# Antibody edits against a DUF4406 domain-containing protein

Target, a DUF4406 domain-containing protein: MIKLDPTKMYYLSHPCTSMGTMAENKNHEQECADDILGSQEGVSYRSRPWKNKIKLVRPLTLIPECMPGYEAMKRCMLILASCDAIVMCGDWKQSEGCKMELQAAKANGLEVLYYEQVVKD

Starting antibody Fv, with heavy and light chains each numbered sequentially: VH: EVQLVQSGAEVKKPGASVKVSCKASGYSFAEYATHWVRQAPGQGLEWIGYIVAGFDDTTYRRKFQGRVTMTADTSTSTVYMELSSLRSEDTAVYYCARGRPGEWISGFDYWGQGTLVTVSS VL: DVQVTQSPSSLSASVGDRVTITCRSSQSLTDYDGDNDLSWYLHKPGKAPQLLIYEASNRASGVPDRFSGSGSGTDFTLTISSLQPEDFATYYCQQSYRGPLTFGQGTKVEIK

Folding the sequences together gives this model.
């Protein structure tokens, strides 16, 4: 398991609409975030969230559902540019949005991480 | 069919700015990354950055940060690269190039003809 | 920054020769899925560069079969199986694993 650096901002990339409904993807993205925080912060990550040190940026919780897809992606690119790393989660290979985020992250020199690398077995 | 046509050669004095245009035809320009690459006399290729017009996504190599601006005009399918505070070492042939379909950074499949920018006192 | 270095810097060869150019990266270019983020370009004086190979081994559209790419991790090879007169050019490798995107210094191929 790769240990995340508490001084860095980590962009969580997860499909929004490509694999199931928006609600299903948001629920699965929440599970990924919980798995990451549980693995990185320890058993109290939920009960004492104010002690959490990992800065996980989650665009599925930040971007309004009613926003048009093109405009949502512009907002995501701006947020991504402010981060230090990207974490690829879910069936990201089936998501055009995730693949775009990955390419932008690579071009901006972000560290590229995958869910399986940052969670406990 | 797929074509990138650049503006003509420029001669500039140190401290000036130059704006090179790259007109795209034969493809849906806004969804592709357009990169800028230069070659100084006797030197190799140097990546400057890219823009994806449809998402206003720009990334500049750090040595050009603050001196380069890339913009797009979707109505004319044209990308512009402006380089300011010119120095003699900015003398080069400047190329625009397109990322492959669905790939922003993995291979530049079509290139403009190049624009010679000469910076001399 | 990820550095890529080509070898040799130049070579001379005859039409019909097999030519091999190597590109070595300062770090692995293999992503999590096993894709190798390296491209090869051909560049002739006065002309635009031309994409030959992407993702280490895939020939770009319209590129003759005599061009092939191989390798993984840090070591990559461009091979021209039977050199033709039009193959006189400078060849560049380029990594796209992590920005800034960087090119090798180039390999000039001269035909005797």
């Amino acid at each position: 398991m790769i240990k995340l650096d508490p001084t860095k901002m980590y962009y969580l990339s997860h499909p929004c609409t490509s694999m199931g409904t928006m609600a299903e993807n948001k629920n699965h993205e929440q599970e990924c975030a919980d798995d990451i925080l549980g693995s990185q912060e320890g058993v109290s990550y939920r009960s004492r969230p104010w002690k959490n040190k990992i800065k996980l940026v989650r665009p599925l919780t930040l971007i309004p559902e009613c926003m048009p897809g093109y405009e949502a992606m512009k907002r995501c690119m701006l947020i991504l540019a402010s981060c230090d790393a990207i974490v690829m989660c879910g069936d990201w290979k089936q998501s055009e949005g995730c693949k775009m985020e990955l390419q932008a992250a690579k071009a901006n020199g972000l560290e590229v991480l995958y869910y399986e690398q940052v969670v406990k077995d | 069919e797929v074509q990138l046509v650049q503006s003509g050669a420029e001669v500039k004095k140190p401290g000036a700015s130059v704006k090179v245009s790259c007109k795209a035809s034969g493809y849906s320009f806004a969804e592709y990354a357009t990169h800028w690459v230069r070659q100084a006399p006797g030197q190799g290729l140097e990546w400057i950055g890219y823009i994806v017009a449809g998402f206003d996504d720009t990334t500049y190599r750090r040595k050009f940060q603050g001196r380069v601006t890339m913009t797009a005009d979707t109505s004319t399918s044209t990308v512009y690269m402006e380089l300011s505070s010119l120095r003699s070492e900015d003398t080069a042939v400047y190329y625009c190039a397109r990322g492959r379909p669905g790939e922003w950074i993995s291979g530049f499949d079509y290139w403009g003809q190049g624009t010679l920018v000469t910076v001399s006192s | 920054d990820v550095q890529v270095t080509q070898s040799p810097s130049s070579l001379s060869a005859s039409v019909g020769d097999r030519v091999t150019i190597t590109c070595r990266s300062s770090q692995s270019l293999t992503d999590y899925d096993g894709d190798n983020d390296l491209s090869w370009y051909l560049h002739k004086p006065g002309k635009a560069p031309q994409l030959l190979i992407y993702e280490a081994s895939n020939r770009a559209s319209g590129v003759p079969d005599r061009f092939s790419g191989s390798g993984s991790g840090t070591d990559f090879t461009l091979t021209i199986s039977s050199l033709q007169p039009e193959d006189f050019a400078t060849y560049y490798c380029q990594q796209s694993y992590r920005g800034p995107l960087t090119f090798g210094q180039g390999t000039k191929v001269e035909i005797k």

All structures and effects on binding described here are predicted by computation rather than measured.

## Heavy D57→T, light R98→D/G99→S

The mutant combining heavy D57→T with light R98→D/G99→S scores far below the starting design, which remains the incumbent. Originally, heavy D57 rests against target M77, while light R98 and G99 hydrogen-bond to the target backbone at G109 and K106, respectively. The mutant has no reliably modelled complex, and no single edit can be blamed.

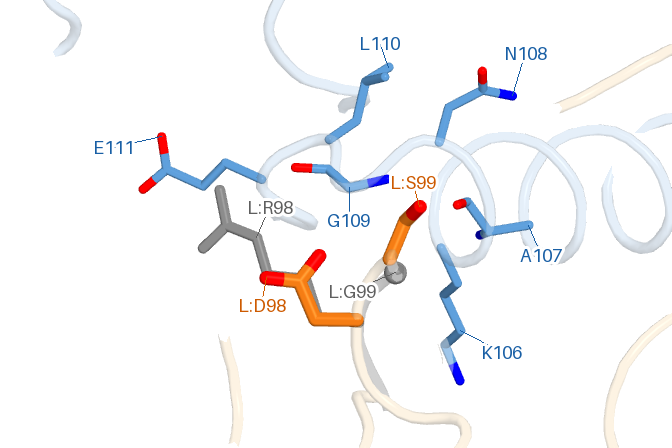
Light R98→D/G99→S overlaid on the earlier pose near target K106 and G109, with old side chains gray, new ones orange and target residues blue. The close-ups each come from a single predicted structure, whose polar contacts are dashed; only those that persist from model to model count as bonds in the text.

## Heavy T59→V

Heavy T59→V is predicted to be beneficial and is carried forward. Threonine touches target N108 and hydrogen-bonds to it. Valine, similar in shape but with methyl replacing hydroxyl, loses that bond and packs against both A107 and N108. The nonpolar fit apparently outweighs this loss, along with heavy F55 leaving target Y70 and heavy W104 leaving target A104.

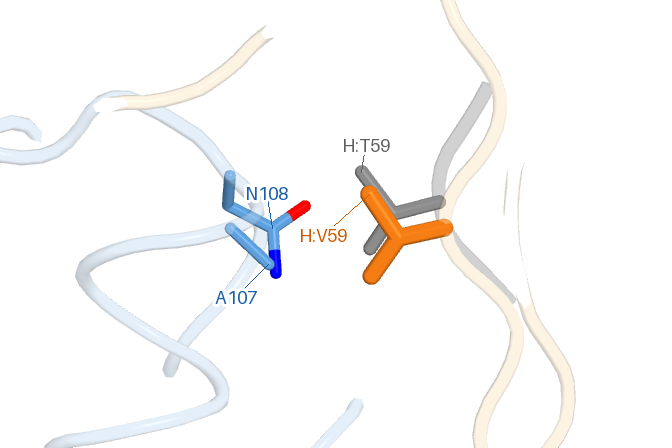
Heavy T59→V beside target A107 and N108.

## Heavy W104→E

Heavy W104→E gives a much poorer predicted binder than the incumbent. Tryptophan lies against target M77, M100 and Q103, with a backbone hydrogen bond to Q103, whereas glutamate finds no lasting partner. Heavy Y50 and D57 gain contacts, but target K106 loses heavy I105 and light E/D chemistry at position 31, where aspartate had formed a salt bridge. Removing the large ring probably leaves the methionines poorly covered in this setting.

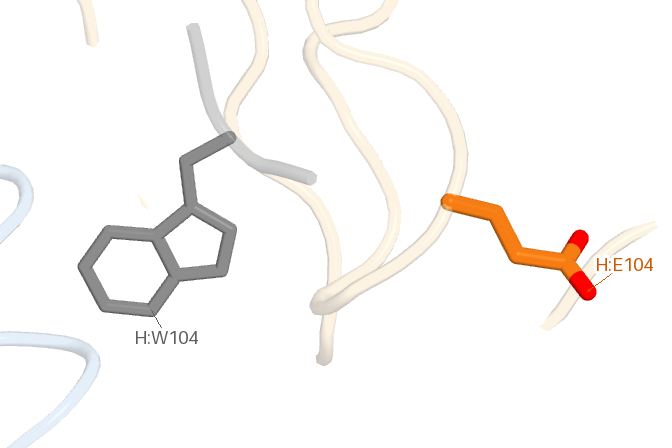
Heavy W104→E, with the old binder overlaid on the new pose and no target residue near enough to draw.

## Light D37→K

Light D37→K is predicted to be strongly deleterious. The aspartate forms a salt bridge with target K106, so lysine would put like charges together. Repulsion is the likely explanation, although the mutant cannot be placed on the target with confidence.

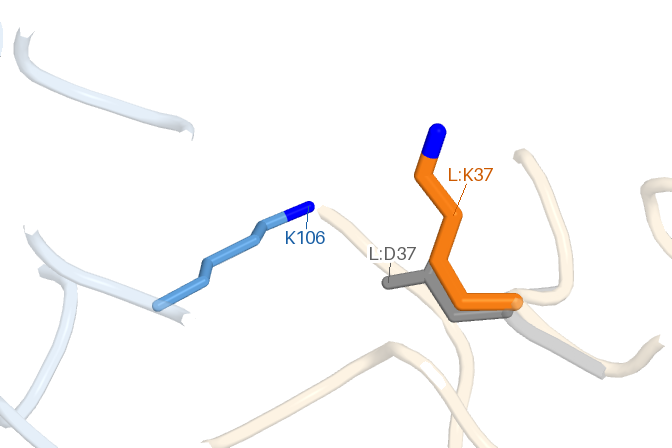
Light D37→K superimposed on the earlier pose beside target K106.

## Heavy I105→H, light D33→Y/R98→K

With heavy I105→H and light D33→Y/R98→K, the mutant is far inferior by the score. Light Y33 exchanges a salt bridge to target K93 for packing against W92, K93 and Y114. Light K98 still touches target G109 but lacks arginine's hydrogen bond. Heavy H105 gives up isoleucine's contact with target K106, and heavy W104 loses target M77, M100 and its bond to Q103. Together, these losses seem to outweigh the new aromatic packing.

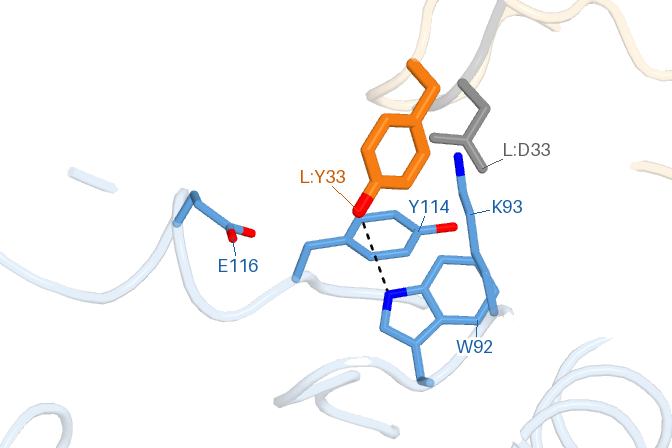
Light D33→Y among target W92, K93, Y114 and E116.

## Heavy D57→Y/W104→F, light G99→S

Combining heavy D57→Y/W104→F with light G99→S yields a mutant that scores far below the incumbent. Both heavy positions previously touched target M77, and light G99 bonded to the backbone of target K106. No dependable arrangement emerges to explain the result. Serine may crowd that close backbone approach, but its effect is not isolated.

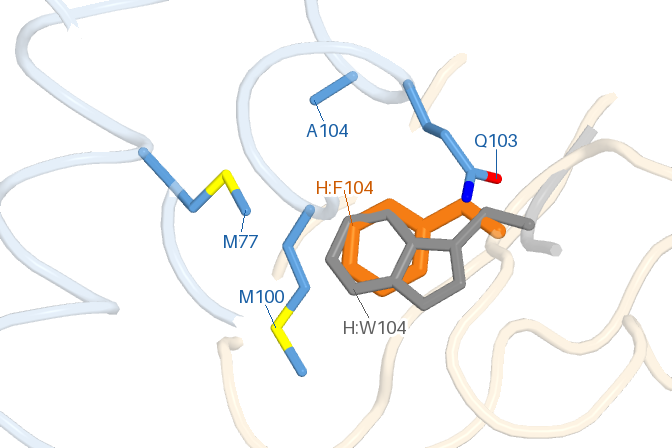
Heavy W104→F with target M77, M100, Q103 and A104.

## Heavy Y50→I, light Y32→M/R98→W

Heavy Y50→I with light Y32→M/R98→W makes a far poorer predicted binder. The edits remove the heavy-chain ring beside target A107, the light-chain ring against target Y114 and Q117, and the arginine bonded to target G109. Where the replacements would sit is uncertain, so their individual costs are unknown.

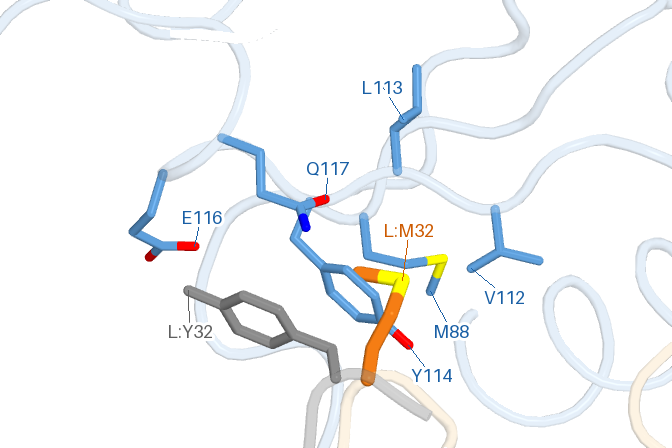
Light Y32→M overlaid on the earlier pose near target Y114 and Q117.

## Heavy D56→G

Heavy D56→G is predicted to be roughly neutral, and the incumbent stays. Although D56 forms a salt bridge with target K74 in the starting design, it only grazes that lysine in the incumbent. Glycine makes no persistent contact, suggesting that the aspartate contributes little here.

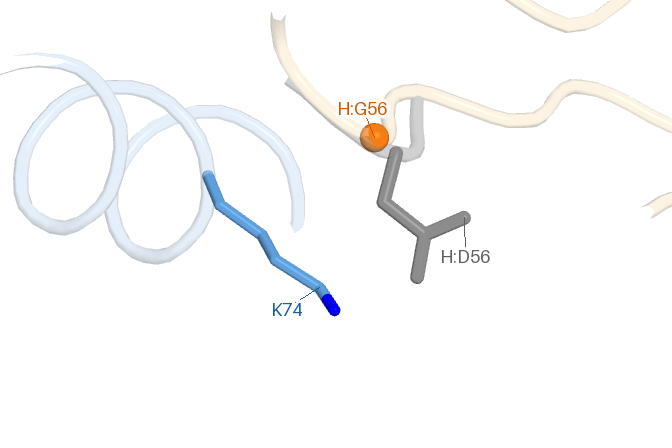
Heavy D56→G near target K74.

## Heavy E103→K

The charge reversal heavy E103→K scores far below the incumbent. Either side chain merely brushes target Q103, while neighbouring heavy W104 loses contact with target M77 in the mutant. The CDR-H3 loop may be disturbed, but the contacts do not fully explain so large a drop.

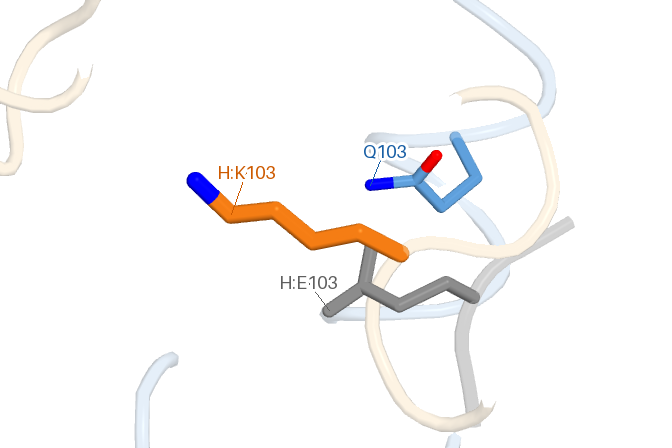
Heavy E103→K beside target Q103.

## Heavy D56→G/D57→V/W104→E

Heavy D56→G/D57→V/W104→E is superior by the score and becomes the incumbent. Heavy G56 skims target Y70, K74 and M77, while heavy V57 extends aspartate's M77 contact to include M73. Heavy E104 keeps the backbone hydrogen bond to target Q103 without tryptophan's packing. Elsewhere, heavy W47 meets target A107 and heavy Y50 bonds to the backbone of target A104, although light D31 loses its salt bridge.

Alone, D56→G is predicted to be neutral and W104→E strongly deleterious. Valine may therefore supply the hydrophobic cover that makes tryptophan dispensable, but it is never tested by itself, so the gain belongs to the combination.

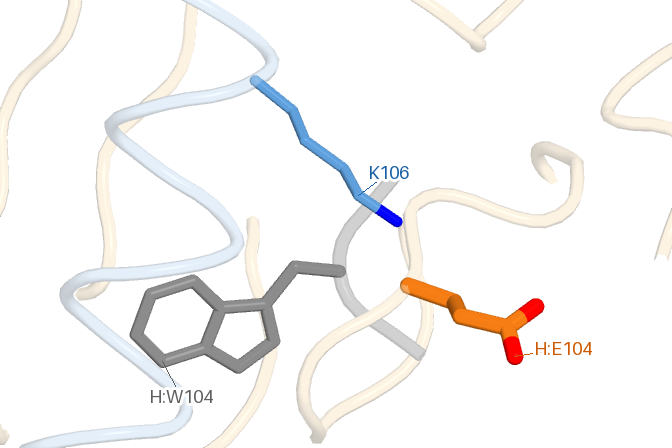
Heavy W104→E near target K106, with the old binder overlaid on the new pose.

## Heavy V59→W

Against the new incumbent, heavy V59→W is predicted to be severely deleterious. Valine fits against target A104 and A107, small residues on a helix. No credible complex is obtained with tryptophan, plausibly because its bulk prevents such a close approach.

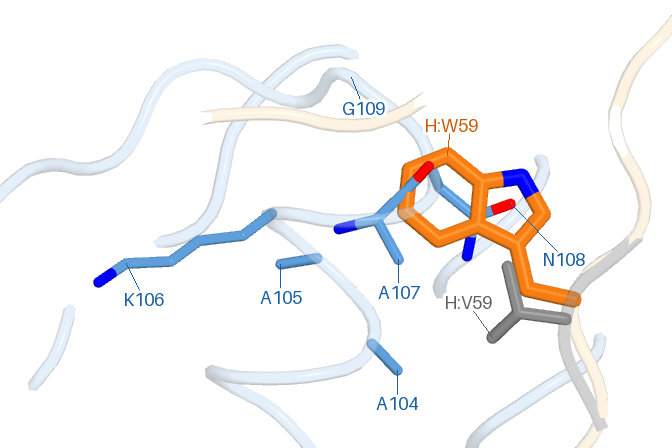
Heavy V59→W superimposed on the earlier pose near target A104, A107 and N108.

## Heavy Y50→D/V59→W, light R98→T

A much poorer predicted binder results from heavy Y50→D/V59→W with light R98→T. Beyond repeating the bulky substitution, it removes heavy Y50, which touches target Q103 and A107 and bonds to A104, and shortens the light-chain residue reaching target G109. Its binding geometry is unresolved, and V59→W alone could account for the decline.

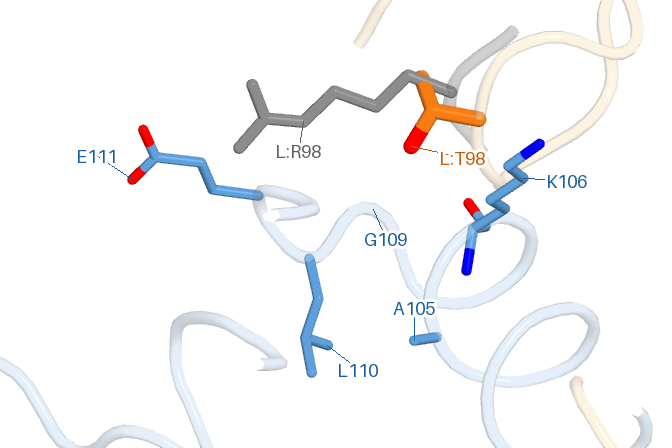
Light R98→T overlaid on the earlier pose near target K106, G109 and E111.

## Heavy G102→A, light Y97→P/G99→K

Heavy G102→A with light Y97→P/G99→K is greatly inferior by the score. In the incumbent, heavy G102 and light G99 make backbone hydrogen bonds with target Q103 and K106, respectively, while light Y97 scarcely reaches K106. Added side chains could obstruct these bonds, and proline could reshape CDR-L3, but the mutant's placement is too uncertain to tell.

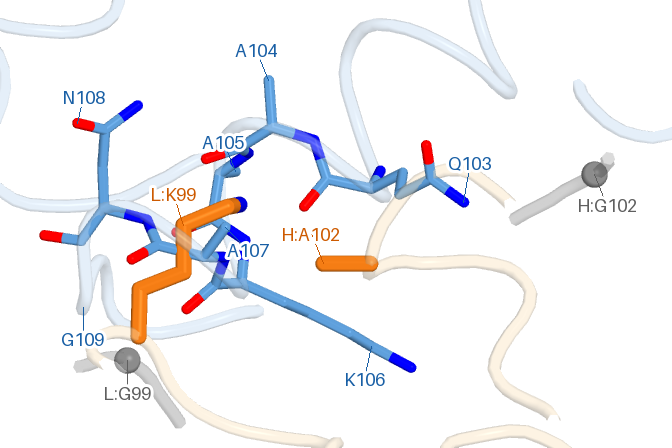
Light G99→K and heavy G102→A superimposed on the earlier pose along target Q103 through G109.

## Heavy F55→Q/E103→K, light D31→E

Heavy F55→Q/E103→K with light D31→E scores above the incumbent and replaces it. Heavy Q55 retains phenylalanine's contact with target M100 but not E96. Heavy E103, which by now lies against target W92, K99 and L102, gives way to a lysine that only brushes Q103.

Light E31, longer than aspartate by a methylene, turns a marginal contact with target K106 into a salt bridge, and light D37 regains its own. Heavy E104 adds packing against target Q103 and heavy I105 adds a backbone hydrogen bond to it, while heavy Y50 and V52 lose packing. The polar gains plausibly explain the improvement, though no edit can be credited separately.

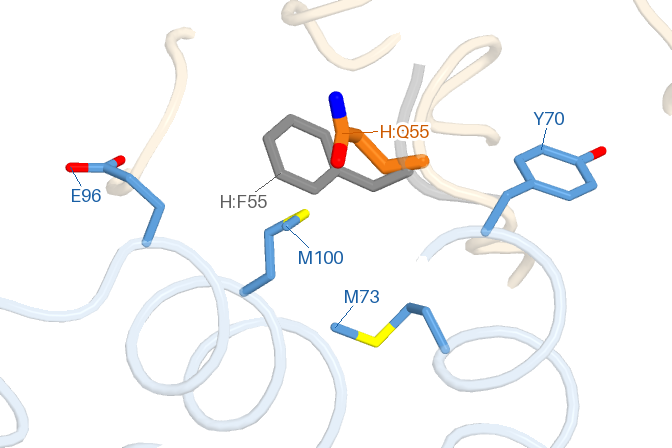
Heavy F55→Q with target Y70, M73, E96 and M100.

## The resulting design

The best design carries heavy F55→Q/D56→G/D57→V/T59→V/E103→K/W104→E and light D31→E, and is a far better predicted binder than the start.

Its sequence: VH: EVQLVQSGAEVKKPGASVKVSCKASGYSFAEYATHWVRQAPGQGLEWIGYIVAGQGVTVYRRKFQGRVTMTADTSTSTVYMELSSLRSEDTAVYYCARGRPGKEISGFDYWGQGTLVTVSS VL: DVQVTQSPSSLSASVGDRVTITCRSSQSLTEYDGDNDLSWYLHKPGKAPQLLIYEASNRASGVPDRFSGSGSGTDFTLTISSLQPEDFATYYCQQSYRGPLTFGQGTKVEIK

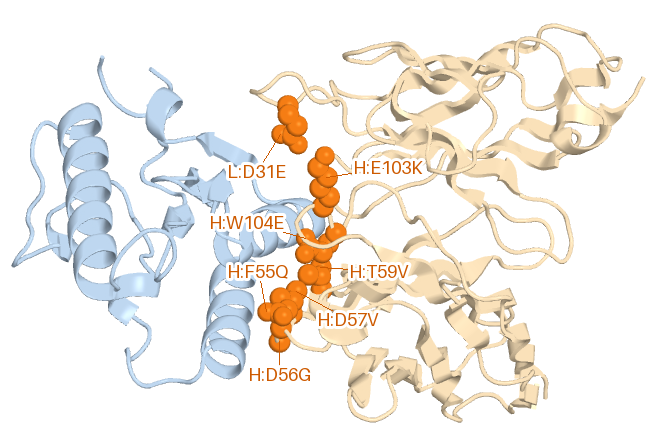
The whole final complex, with the target pale blue, the binder pale orange and side chains that differ from the start as orange spheres.

## What this target wants

The predictions favor compact hydrophobic residues against the target's helices: valine at heavy 57 for target M73, M77 and M100, and valine at heavy 59 for target A104 and A107. They also favor acidic residues at light 31 and 37 around target K106.

The best model retains hydrogen bonds from heavy Y50 and light R98 and G99 to the target backbone, backbone bonds linking heavy 104 and 105 to target Q103, and light Y32 against target Y114 and Q117. Apart from heavy 104, these positions change only in combinations, so their requirements are less certain.

The predictions disfavor tryptophan's bulk at heavy 59 and positive charge at light 37. Heavy W104→E and E103→K depend on context: each scores poorly alone yet belongs to an improved combination, so neither should be transferred without its accompanying edits.